Substitutions in an antibody Fv designed against a Faecalibacterium integrase domain

The target was the phage integrase SAM-like domain-containing protein from Faecalibacterium, possibly a single domain of it: MRNRDLRPAARPNPTIQQAFERFQKYNRLKNLSQGSLDFYAAKGRSFFRFLGDTEQPIHTITEETVEDYIFYMKDQKLHDTTINTNLRMVRAFCTGVWKKAIWKSIRSD

The starting Fv, with heavy (H:) and light (L:) chains each numbered sequentially, was: VH: EVQLVESGGGLVQPGGSLRLSCAASGFTFSDDWITWVRQAPGKGLEWVSVIDEDGNTYYADSVKGRFTISRHNSKNTLFLQMNSLRAEDTAVYYCARVQGGYAMDVWGQGTTVTVSS VL: DIQMTQSPSSLSASVGDRVTITCRASQSVYKFLNWYQQKPGKAPKLLIFAASKLETGAPSRFSGSGSGTDFTLTISSLQPEDFATYYCQQSYKPTSPTFGQGTKLEIK

The two are predicted to dock like this:
């Protein structure tokens, strides 16, 4: 997949951190268990450790960013279970952002 | 407020054992990477060990097989079990939280371990 | 292990001076380079993470730059409270991070 601009054309430019907070609200609205919400919170922090600066606009996350994170994790001595669970969160978060599902559910509030 | 407080340091003979504790407050401890870093007198910083959010553990070569990192998430406490201690293990031991860029953003004040006859 | 080499090992400077400390990695660490300040008898304190990002609460006179193998920490106008030892640290291998040997900064 190629890089894509995730920013909605007519929306405020949310930060990565703000987008993740909205992702978690979306998950709560879908009635995900507390265990699932805690999982996403922990793995979100892991992705943020990789990104470094989460006050940047969400559109700075592209498919290349996700590919770089995958490559980074494979290049490390990280345990396979950590890699796989990190990937599961990243895929869920990025899918929600790219399809704008996170913004729709949170904005109506 | 995020805080880390180490304890359990002391004087021990070579070949002895000691267990360090690191008490965390002000954040969700169970899902963070937490690390031990040591500093010998008059020397620089040396990474010792880290535990990730899934409980996987990693060690510096200098301590592998002798030190064990663990945590009790329900008590917000990190441990470092140190066995077969050597004179070169003499240091101030810090615990630290690992965050953005995998940097160590919050440090405790340290606990001193002295290994001597 | 990735070796981190700081330069200089020590320096003296006057209040108001611009100070530059360098850090070289034995292989690329991309932007995974962090800077810490340590005052005598105290724990280290994070100043810069991800090569150039200023930690919350760190003074704006501190800046970091570089990527790959060569990095710099700059203090734009040295203050008396900046007397300390500064360490770089690679986190590209977060399960085997390594520190530079430190740079002792003395205020004249």
């Amino acid at each position: 997949m190629r890089n894509r601009d995730l920013r909605p054309a007519a929306r405020p430019n949310p930060t990565i951190q703000q987008a993740f907070e909205r992702f978690q609200k979306y998950n709560r609205l879908k009635n995900l268990s507390q265990g699932s919400l805690d999982f996403y919170a922990a793995k979100g922090r892991s992705f943020f450790r990789f990104l470094g600066d989460t006050e940047q606009p969400i559109h700075t996350i592209t498919e290349e960013t996700v590919e770089d994170y995958i490559f980074y994790m494979k290049d490390q001595k990280l345990h396979d279970t950590t890699i796989n669970t990190n990937l599961r969160m990243v895929r869920a978060f990025c899918t929600g952002v790219w399809k704008k599902a996170i913004w729709k559910s949170i904005r109506s509030d | 407020e995020v805080q880390l407080v180490e304890s359990g340091g002391g004087l021990v003979q070579p070949g002895g054992s000691l267990r360090l504790s690191c008490a965390a407050s002000g954040f969700t401890f169970s899902d963070d990477w937490i690390t031990w870093v040591r500093q010998a007198p008059g020397k620089g910083l040396e990474w010792v060990s880290v535990i990730d959010e899934d409980g996987n553990t990693y060690y510096a070569d200098s301590v592998k097989g002798r030190f064990t990192i663990s945590r009790h998430n329900s008590k917000n406490t990190l441990f470092l079990q140190m066995n077969s201690l050597r004179a070169e293990d003499t240091a101030v031991y810090y615990c630290a939280r690992v965050q953005g860029g995998y940097a160590m953003d919050v440090w405790g004040q340290g606990t001193t371990v002295t290994v001597s006859s | 292990d990735i070796q981190m080499t700081q330069s200089p090992s020590s320096l003296s400077a006057s209040v108001g001076d611009r100070v530059t400390i360098t850090c070289r990695a034995s292989q690329s660490v991309y932007k995974f380079l962090n800077w810490y300040q340590q005052k005598p008898g105290k724990a280290p304190k994070l100043l810069i993470f991800a090569a150039s990002k200023l930690e919350t609460g760190a003074p704006s006179r501190f800046s970091g730059s570089g990527s790959g193998t060569d990095f710099t920490l700059t203090i734009s106008s040295l203050q008396p409270e900046d007397f300390a030892t500064y360490y770089c640290q690679q986190s590209y291998k977060p399960t085997s991070p390594t520190f530079g040997q430190g740079t002792k900064l003395e205020i004249k």

All structures and outcomes here are computer predictions, and none has been confirmed by experiment.

1. Arginine in place of H:Gln99 was computed to be neutral and was not kept. The glutamine only grazed target Arg45 and Arg49, and the arginine only grazed Arg49. H:Asp32 lost its salt bridges to both, at no apparent net cost.

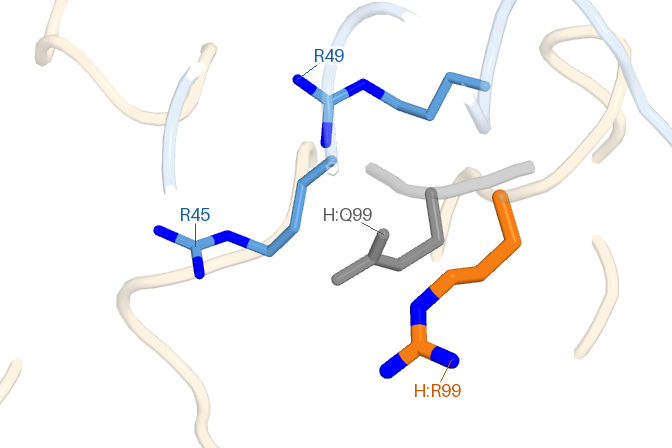
Arginine in place of H:Gln99 near Arg45 and Arg49, with the old side chain gray, the new one orange and target residues blue. The close-ups each come from a single predicted structure, whose polar contacts are dashed; the description keeps to bonds found in a majority of the models.

2. Glutamate in place of H:Asp52, glutamine in place of H:Glu53, phenylalanine in place of H:Tyr102 and lysine in place of L:Tyr92 were together computed to be strongly unfavorable. The acids had bonded to target Thr82, Lys43 and Ser46, and both tyrosines had rested against target Tyr72. The variant could not be placed reliably, and no single substitution could be blamed.

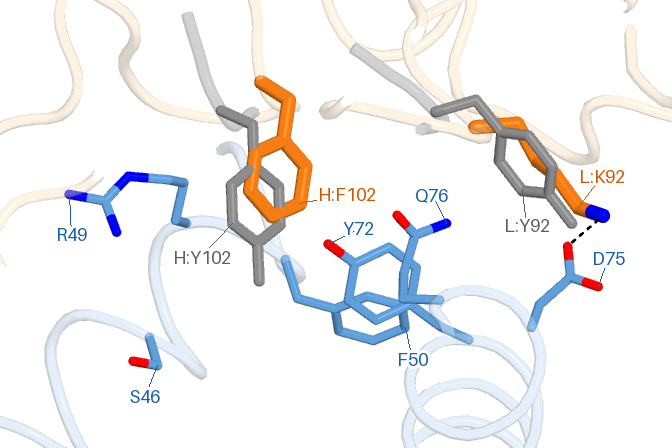
Phenylalanine at H:102 and lysine at L:92, with target Arg49, Phe50, Tyr72, Asp75 and Gln76.

3. Phenylalanine in place of L:Tyr92, alone, was computed to be unfavorable. The tyrosine had packed against target Tyr72 and hydrogen-bonded to Asp75. The new binding mode was uncertain, but since only a hydroxyl was removed, that group probably mattered.

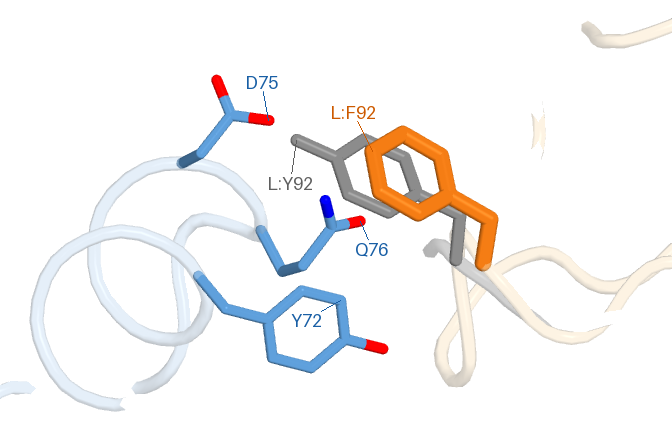
Phenylalanine in place of L:Tyr92, with target Tyr72, Asp75 and Gln76.

4. With arginine in place of H:Tyr102, the design was computed to be strongly unfavorable. The ring had lain against target Arg49, Phe50 and Tyr72, and no dependable model emerged without it. A flexible cation beside Arg49 was presumably a poor substitute for that aromatic surface.

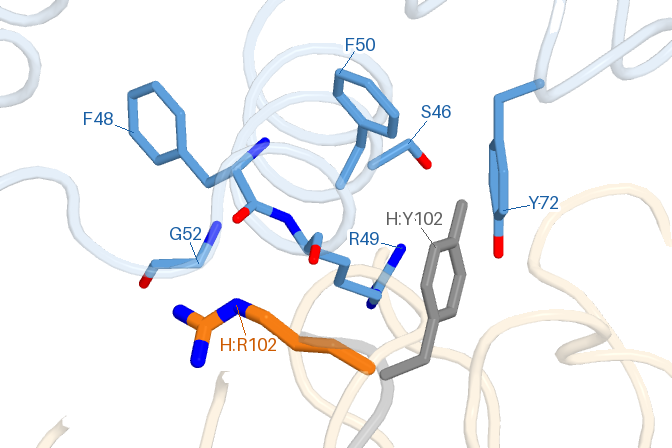
Arginine in place of H:Tyr102, laid onto the earlier pose near target Arg49, Phe50 and Tyr72.

5. Asparagine in place of H:Asp31 was computed to be favorable and gave the best design so far. It stayed against target Ala42 but gave up the salt bridge to Arg45. Elsewhere, L:Lys31 gained a hydrogen bond to the backbone of target Phe50, while H:Tyr102 lost contact with that residue. The local contacts did not explain the gain.

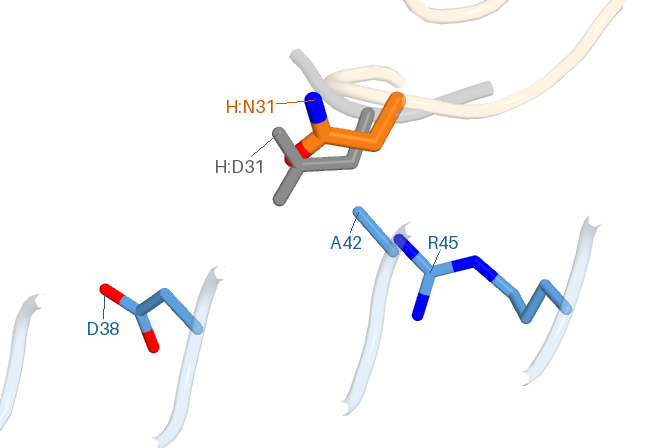
Asparagine in place of H:Asp31, with target Asp38, Ala42 and Arg45.

6. Leucine in place of L:Phe49 and glutamate in place of L:Lys93 were jointly computed to be neutral and were dropped. Leucine still touched target Gly52 but no longer Asp53. Glutamate forfeited the lysine's salt bridge and hydrogen bond to target Asp75, which thus seemed dispensable here.

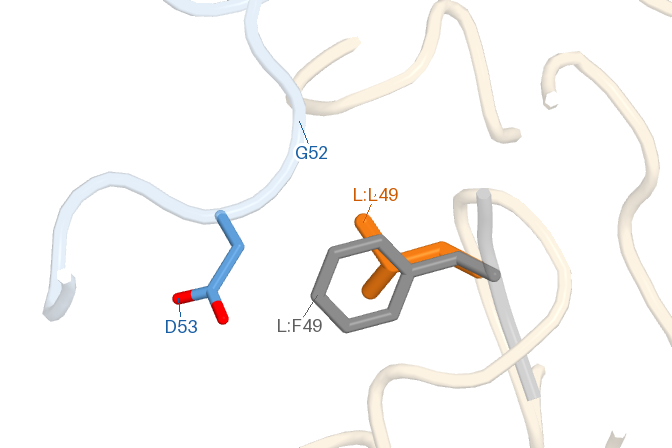
Leucine in place of L:Phe49, with target Gly52 and Asp53.

7. Asparagine in place of H:Asp32, paired with phenylalanine in place of H:Tyr102, was computed to be strongly unfavorable, and its placement was unreliable. The pair removed the charge bridging target Arg45 and Arg49 and the hydroxyl of the ring beside Arg49 and Tyr72. Either loss could have been responsible.

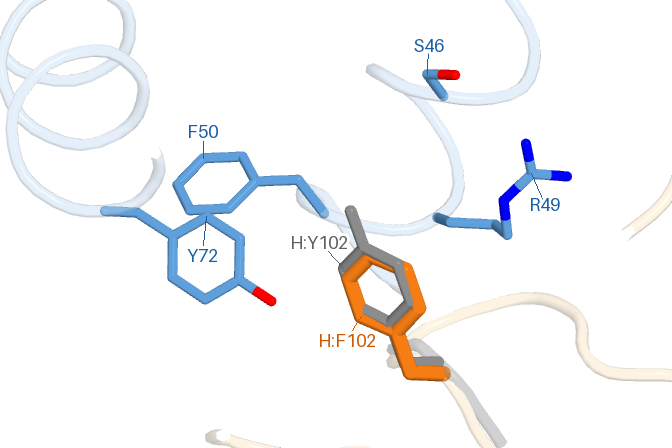
Phenylalanine in place of H:Tyr102, with target Ser46, Arg49, Phe50 and Tyr72.

8. Asparagine in place of H:Gly100 and lysine in place of L:Phe32 were computed to make no appreciable difference and were not retained. Where glycine had made little contact, asparagine reached target Phe48 and hydrogen-bonded to the Gly52 backbone and Thr54. Lysine traded aromatic packing on target Phe50 and Tyr72 for a bond to the Phe50 backbone. Gains and losses may have cancelled.

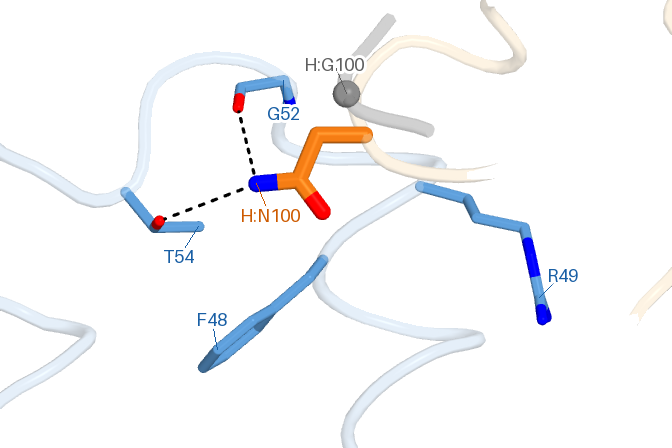
Asparagine in place of H:Gly100, with target Phe48, Arg49, Gly52 and Thr54.

9. Arginine in place of H:Gln99, now alongside H:Asn31, was computed to be unfavorable. Glutamine had skimmed target Arg49, whereas arginine pressed against the like charge of Arg45, and H:Asp32 lost its bridge to Arg49. This close approach, not seen in design 1, may explain the different outcome.

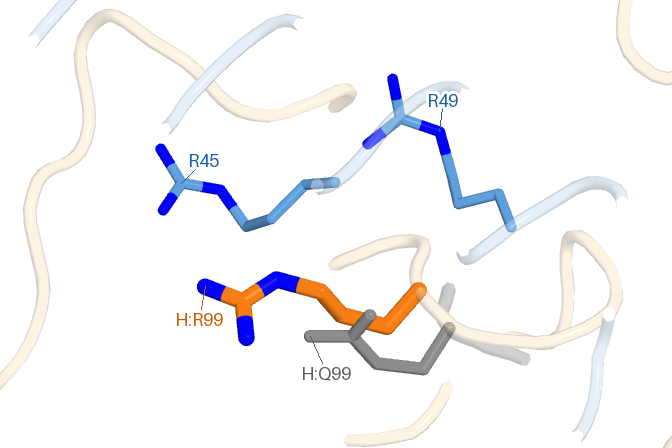
Arginine in place of H:Gln99, with target Arg45 and Arg49.

10. Aspartate in place of H:Glu53, glutamate in place of H:Asp54, leucine in place of H:Gly100 and arginine in place of L:Lys93 were computed to be strongly favorable, and all were carried forward. The acid at H:53 switched from target Lys43 and Ser46 to a salt bridge with Arg49. H:Glu54 kept the bridge to Lys43 but not the bond to Thr82, leucine packed against target Phe48 and Gly52, and L:Arg93 preserved the bonds to Asp75. L:Tyr30 also met target Phe71. Better charge pairing and added nonpolar packing plausibly helped, though their shares were not separated.

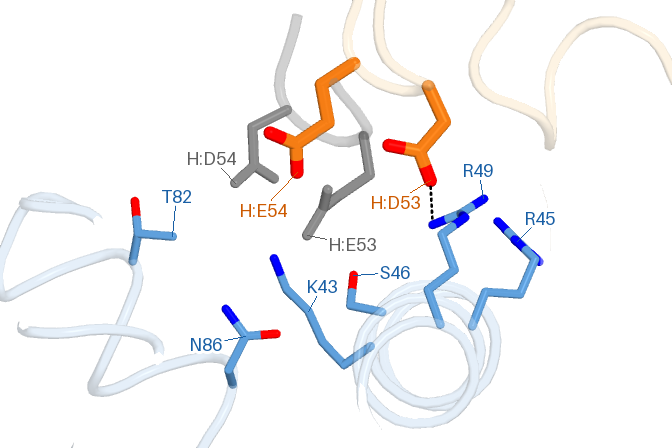
Aspartate at H:53 and glutamate at H:54, with target Lys43, Ser46, Arg49 and Thr82.

11. Valine in place of L:Tyr30 was computed to be neutral, so tyrosine stayed. The shorter side chain no longer reached target Phe71, suggesting that this contact contributed little.

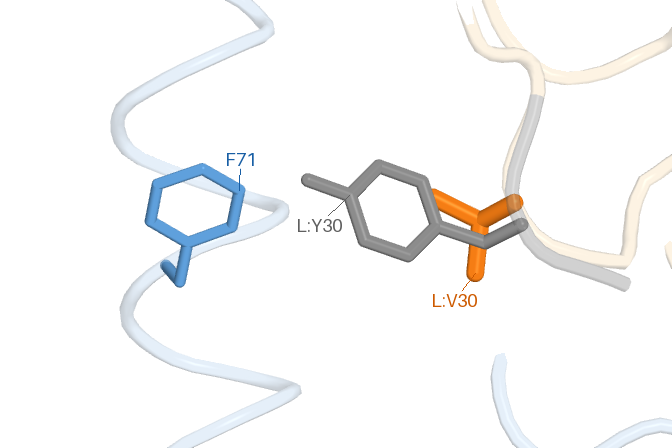
Valine in place of L:Tyr30, with target Phe71.

12. Glutamates in place of H:Val98 and H:Gln99, glutamine in place of H:Tyr102 and lysine in place of L:Tyr30 were computed to be strongly unfavorable. The Fv bound differently, with H:Glu99 bridging target Arg45 and Arg49, L:Lys30 bridging Asp75 and H:Glu98 making no lasting contact. H:Gln102 still touched target Arg49 and Tyr72, but the new polar contacts perhaps could not make up for the lost ring.

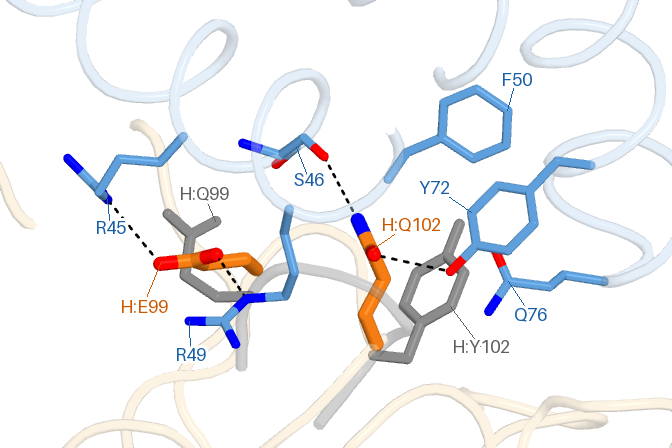
Glutamine at H:102 and glutamate at H:99 near target Arg45, Arg49 and Tyr72, with the old binder laid onto the new pose.

13. Combining serine in place of H:Asn31 with methionine in place of L:Phe32 was computed to be strongly unfavorable. Serine hydrogen-bonded to target Arg45 but lacked the asparagine's packing there and its backbone bond to Arg49. Methionine touched target Tyr72 but not Phe50, and H:Asp53 lost its bridge to Arg49. The damage may have come from either site.

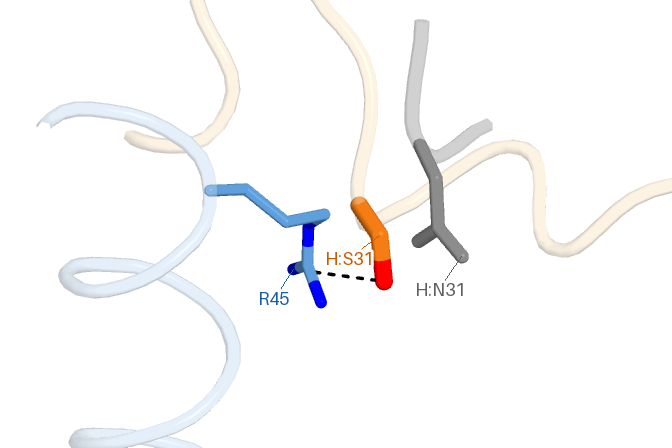
Serine in place of H:Asn31, with target Arg45.

14. Asparagine in place of L:Phe32 and isoleucine in place of L:Pro94 were also computed to be strongly unfavorable. Isoleucine engaged target Gln76 more closely than proline had, but asparagine lost touch with Phe50 and Tyr72. The Fv shifted, parting H:Tyr102 from target Tyr72 and H:Asp53 from Arg49, which suggested that the central contacts depended on one another.

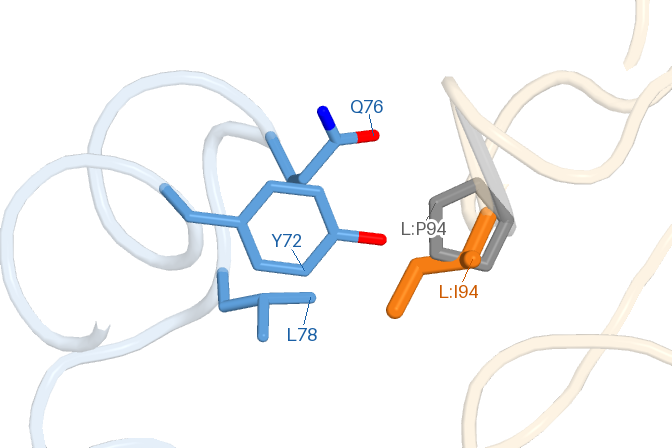
Isoleucine in place of L:Pro94 near target Tyr72, Gln76 and Leu78, with the old binder laid onto the new pose.

15. Glutamine in place of L:Glu55 was computed to be favorable and was kept. Neither residue made steady contact with the target, although L:Arg93 gained a hydrogen bond to target Gln76. Removing a negative charge may have eased long-range repulsion from target Asp53 and Glu55, but the contacts did not establish this.

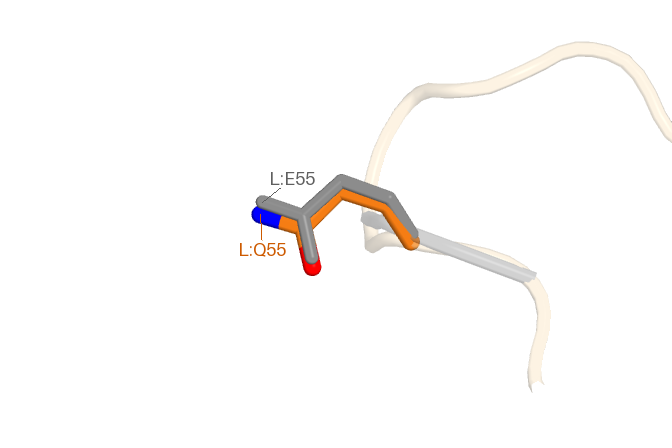
Glutamine in place of L:Glu55, with no target residue close enough to be drawn.

16. Tyrosine in place of H:Asn31 and glutamine in place of L:Arg93 were computed to be unfavorable. Tyrosine spread across target Asp38, Ala41, Ala42 and Arg45 but lost the hydrogen bonds to Arg45 and Arg49. Glutamine gave up the bonds to target Asp75 and Gln76. The broader packing apparently did not repay these losses.

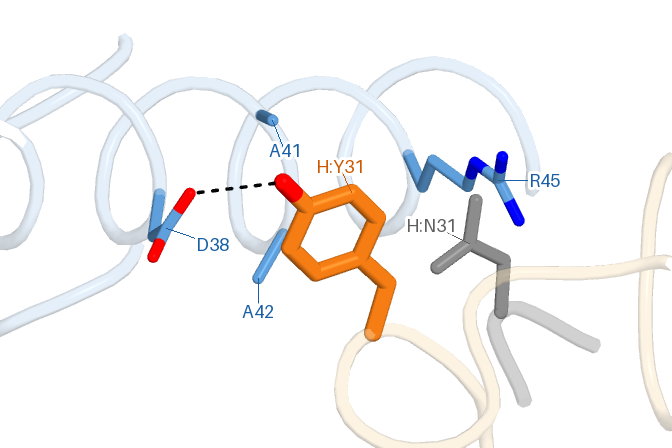
Tyrosine in place of H:Asn31, with target Asp38, Ala41, Ala42 and Arg45.

17. Asparagine in place of L:Phe49 and tyrosine in place of L:Thr95 were computed to be favorable, and both were kept. Phenylalanine had by now only brushed target Gly52, whereas asparagine hydrogen-bonded to its backbone. Neither residue at L:95 made steady contact, so the new bond was the more evident explanation, though it was not tested alone.

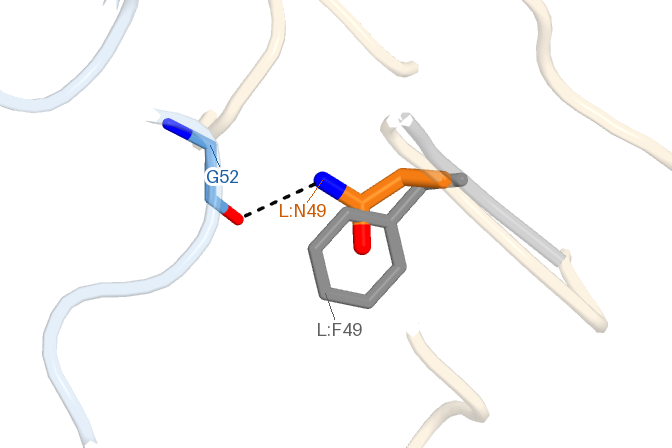
Asparagine in place of L:Phe49, with target Gly52.

Design 17 was the best overall, with a confidently modelled interface, and was computed to be far more favorable than the start: VH: EVQLVESGGGLVQPGGSLRLSCAASGFTFSNDWITWVRQAPGKGLEWVSVIDDEGNTYYADSVKGRFTISRHNSKNTLFLQMNSLRAEDTAVYYCARVQLGYAMDVWGQGTTVTVSS VL: DIQMTQSPSSLSASVGDRVTITCRASQSVYKFLNWYQQKPGKAPKLLINAASKLQTGAPSRFSGSGSGTDFTLTISSLQPEDFATYYCQQSYRPYSPTFGQGTKLEIK

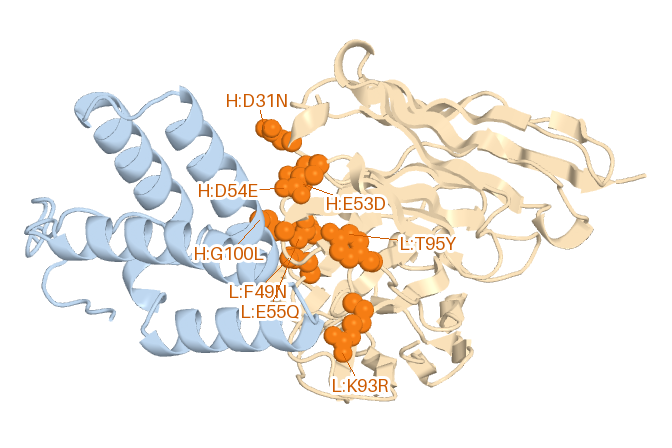
The final complex, with the target pale blue, the binder pale orange and side chains that differ from the start as orange spheres.

The predictions favored a binder centred on target Arg49, Phe50 and Tyr72. Arg49 was held by an acid at H:53, by aromatics at H:33 and H:102, and by the backbones of H:Asn31 and H:Gly101. L:Phe32 covered target Phe50 and Tyr72, while L:Tyr92 packed on Tyr72 and bonded to Asp75, apparently needing its hydroxyl. Around this core, the preferred designs had a neutral amide at H:31 beside target Arg45, leucine at H:100 against Phe48, asparagine at L:49 for the Gly52 backbone, and an uncharged L:55. Basic residues at L:53 and L:93 met target Asp53, Glu55 and Asp75.

The predictions argued against replacing H:Tyr102, since every design that did so was strongly unfavorable, and against crowding target Arg45 with a positive charge. Replacing L:Phe32 looked risky, although it was never tested alone and was tolerated once. Extra salt bridges were no guarantee of improvement when they came with a disturbed aromatic core.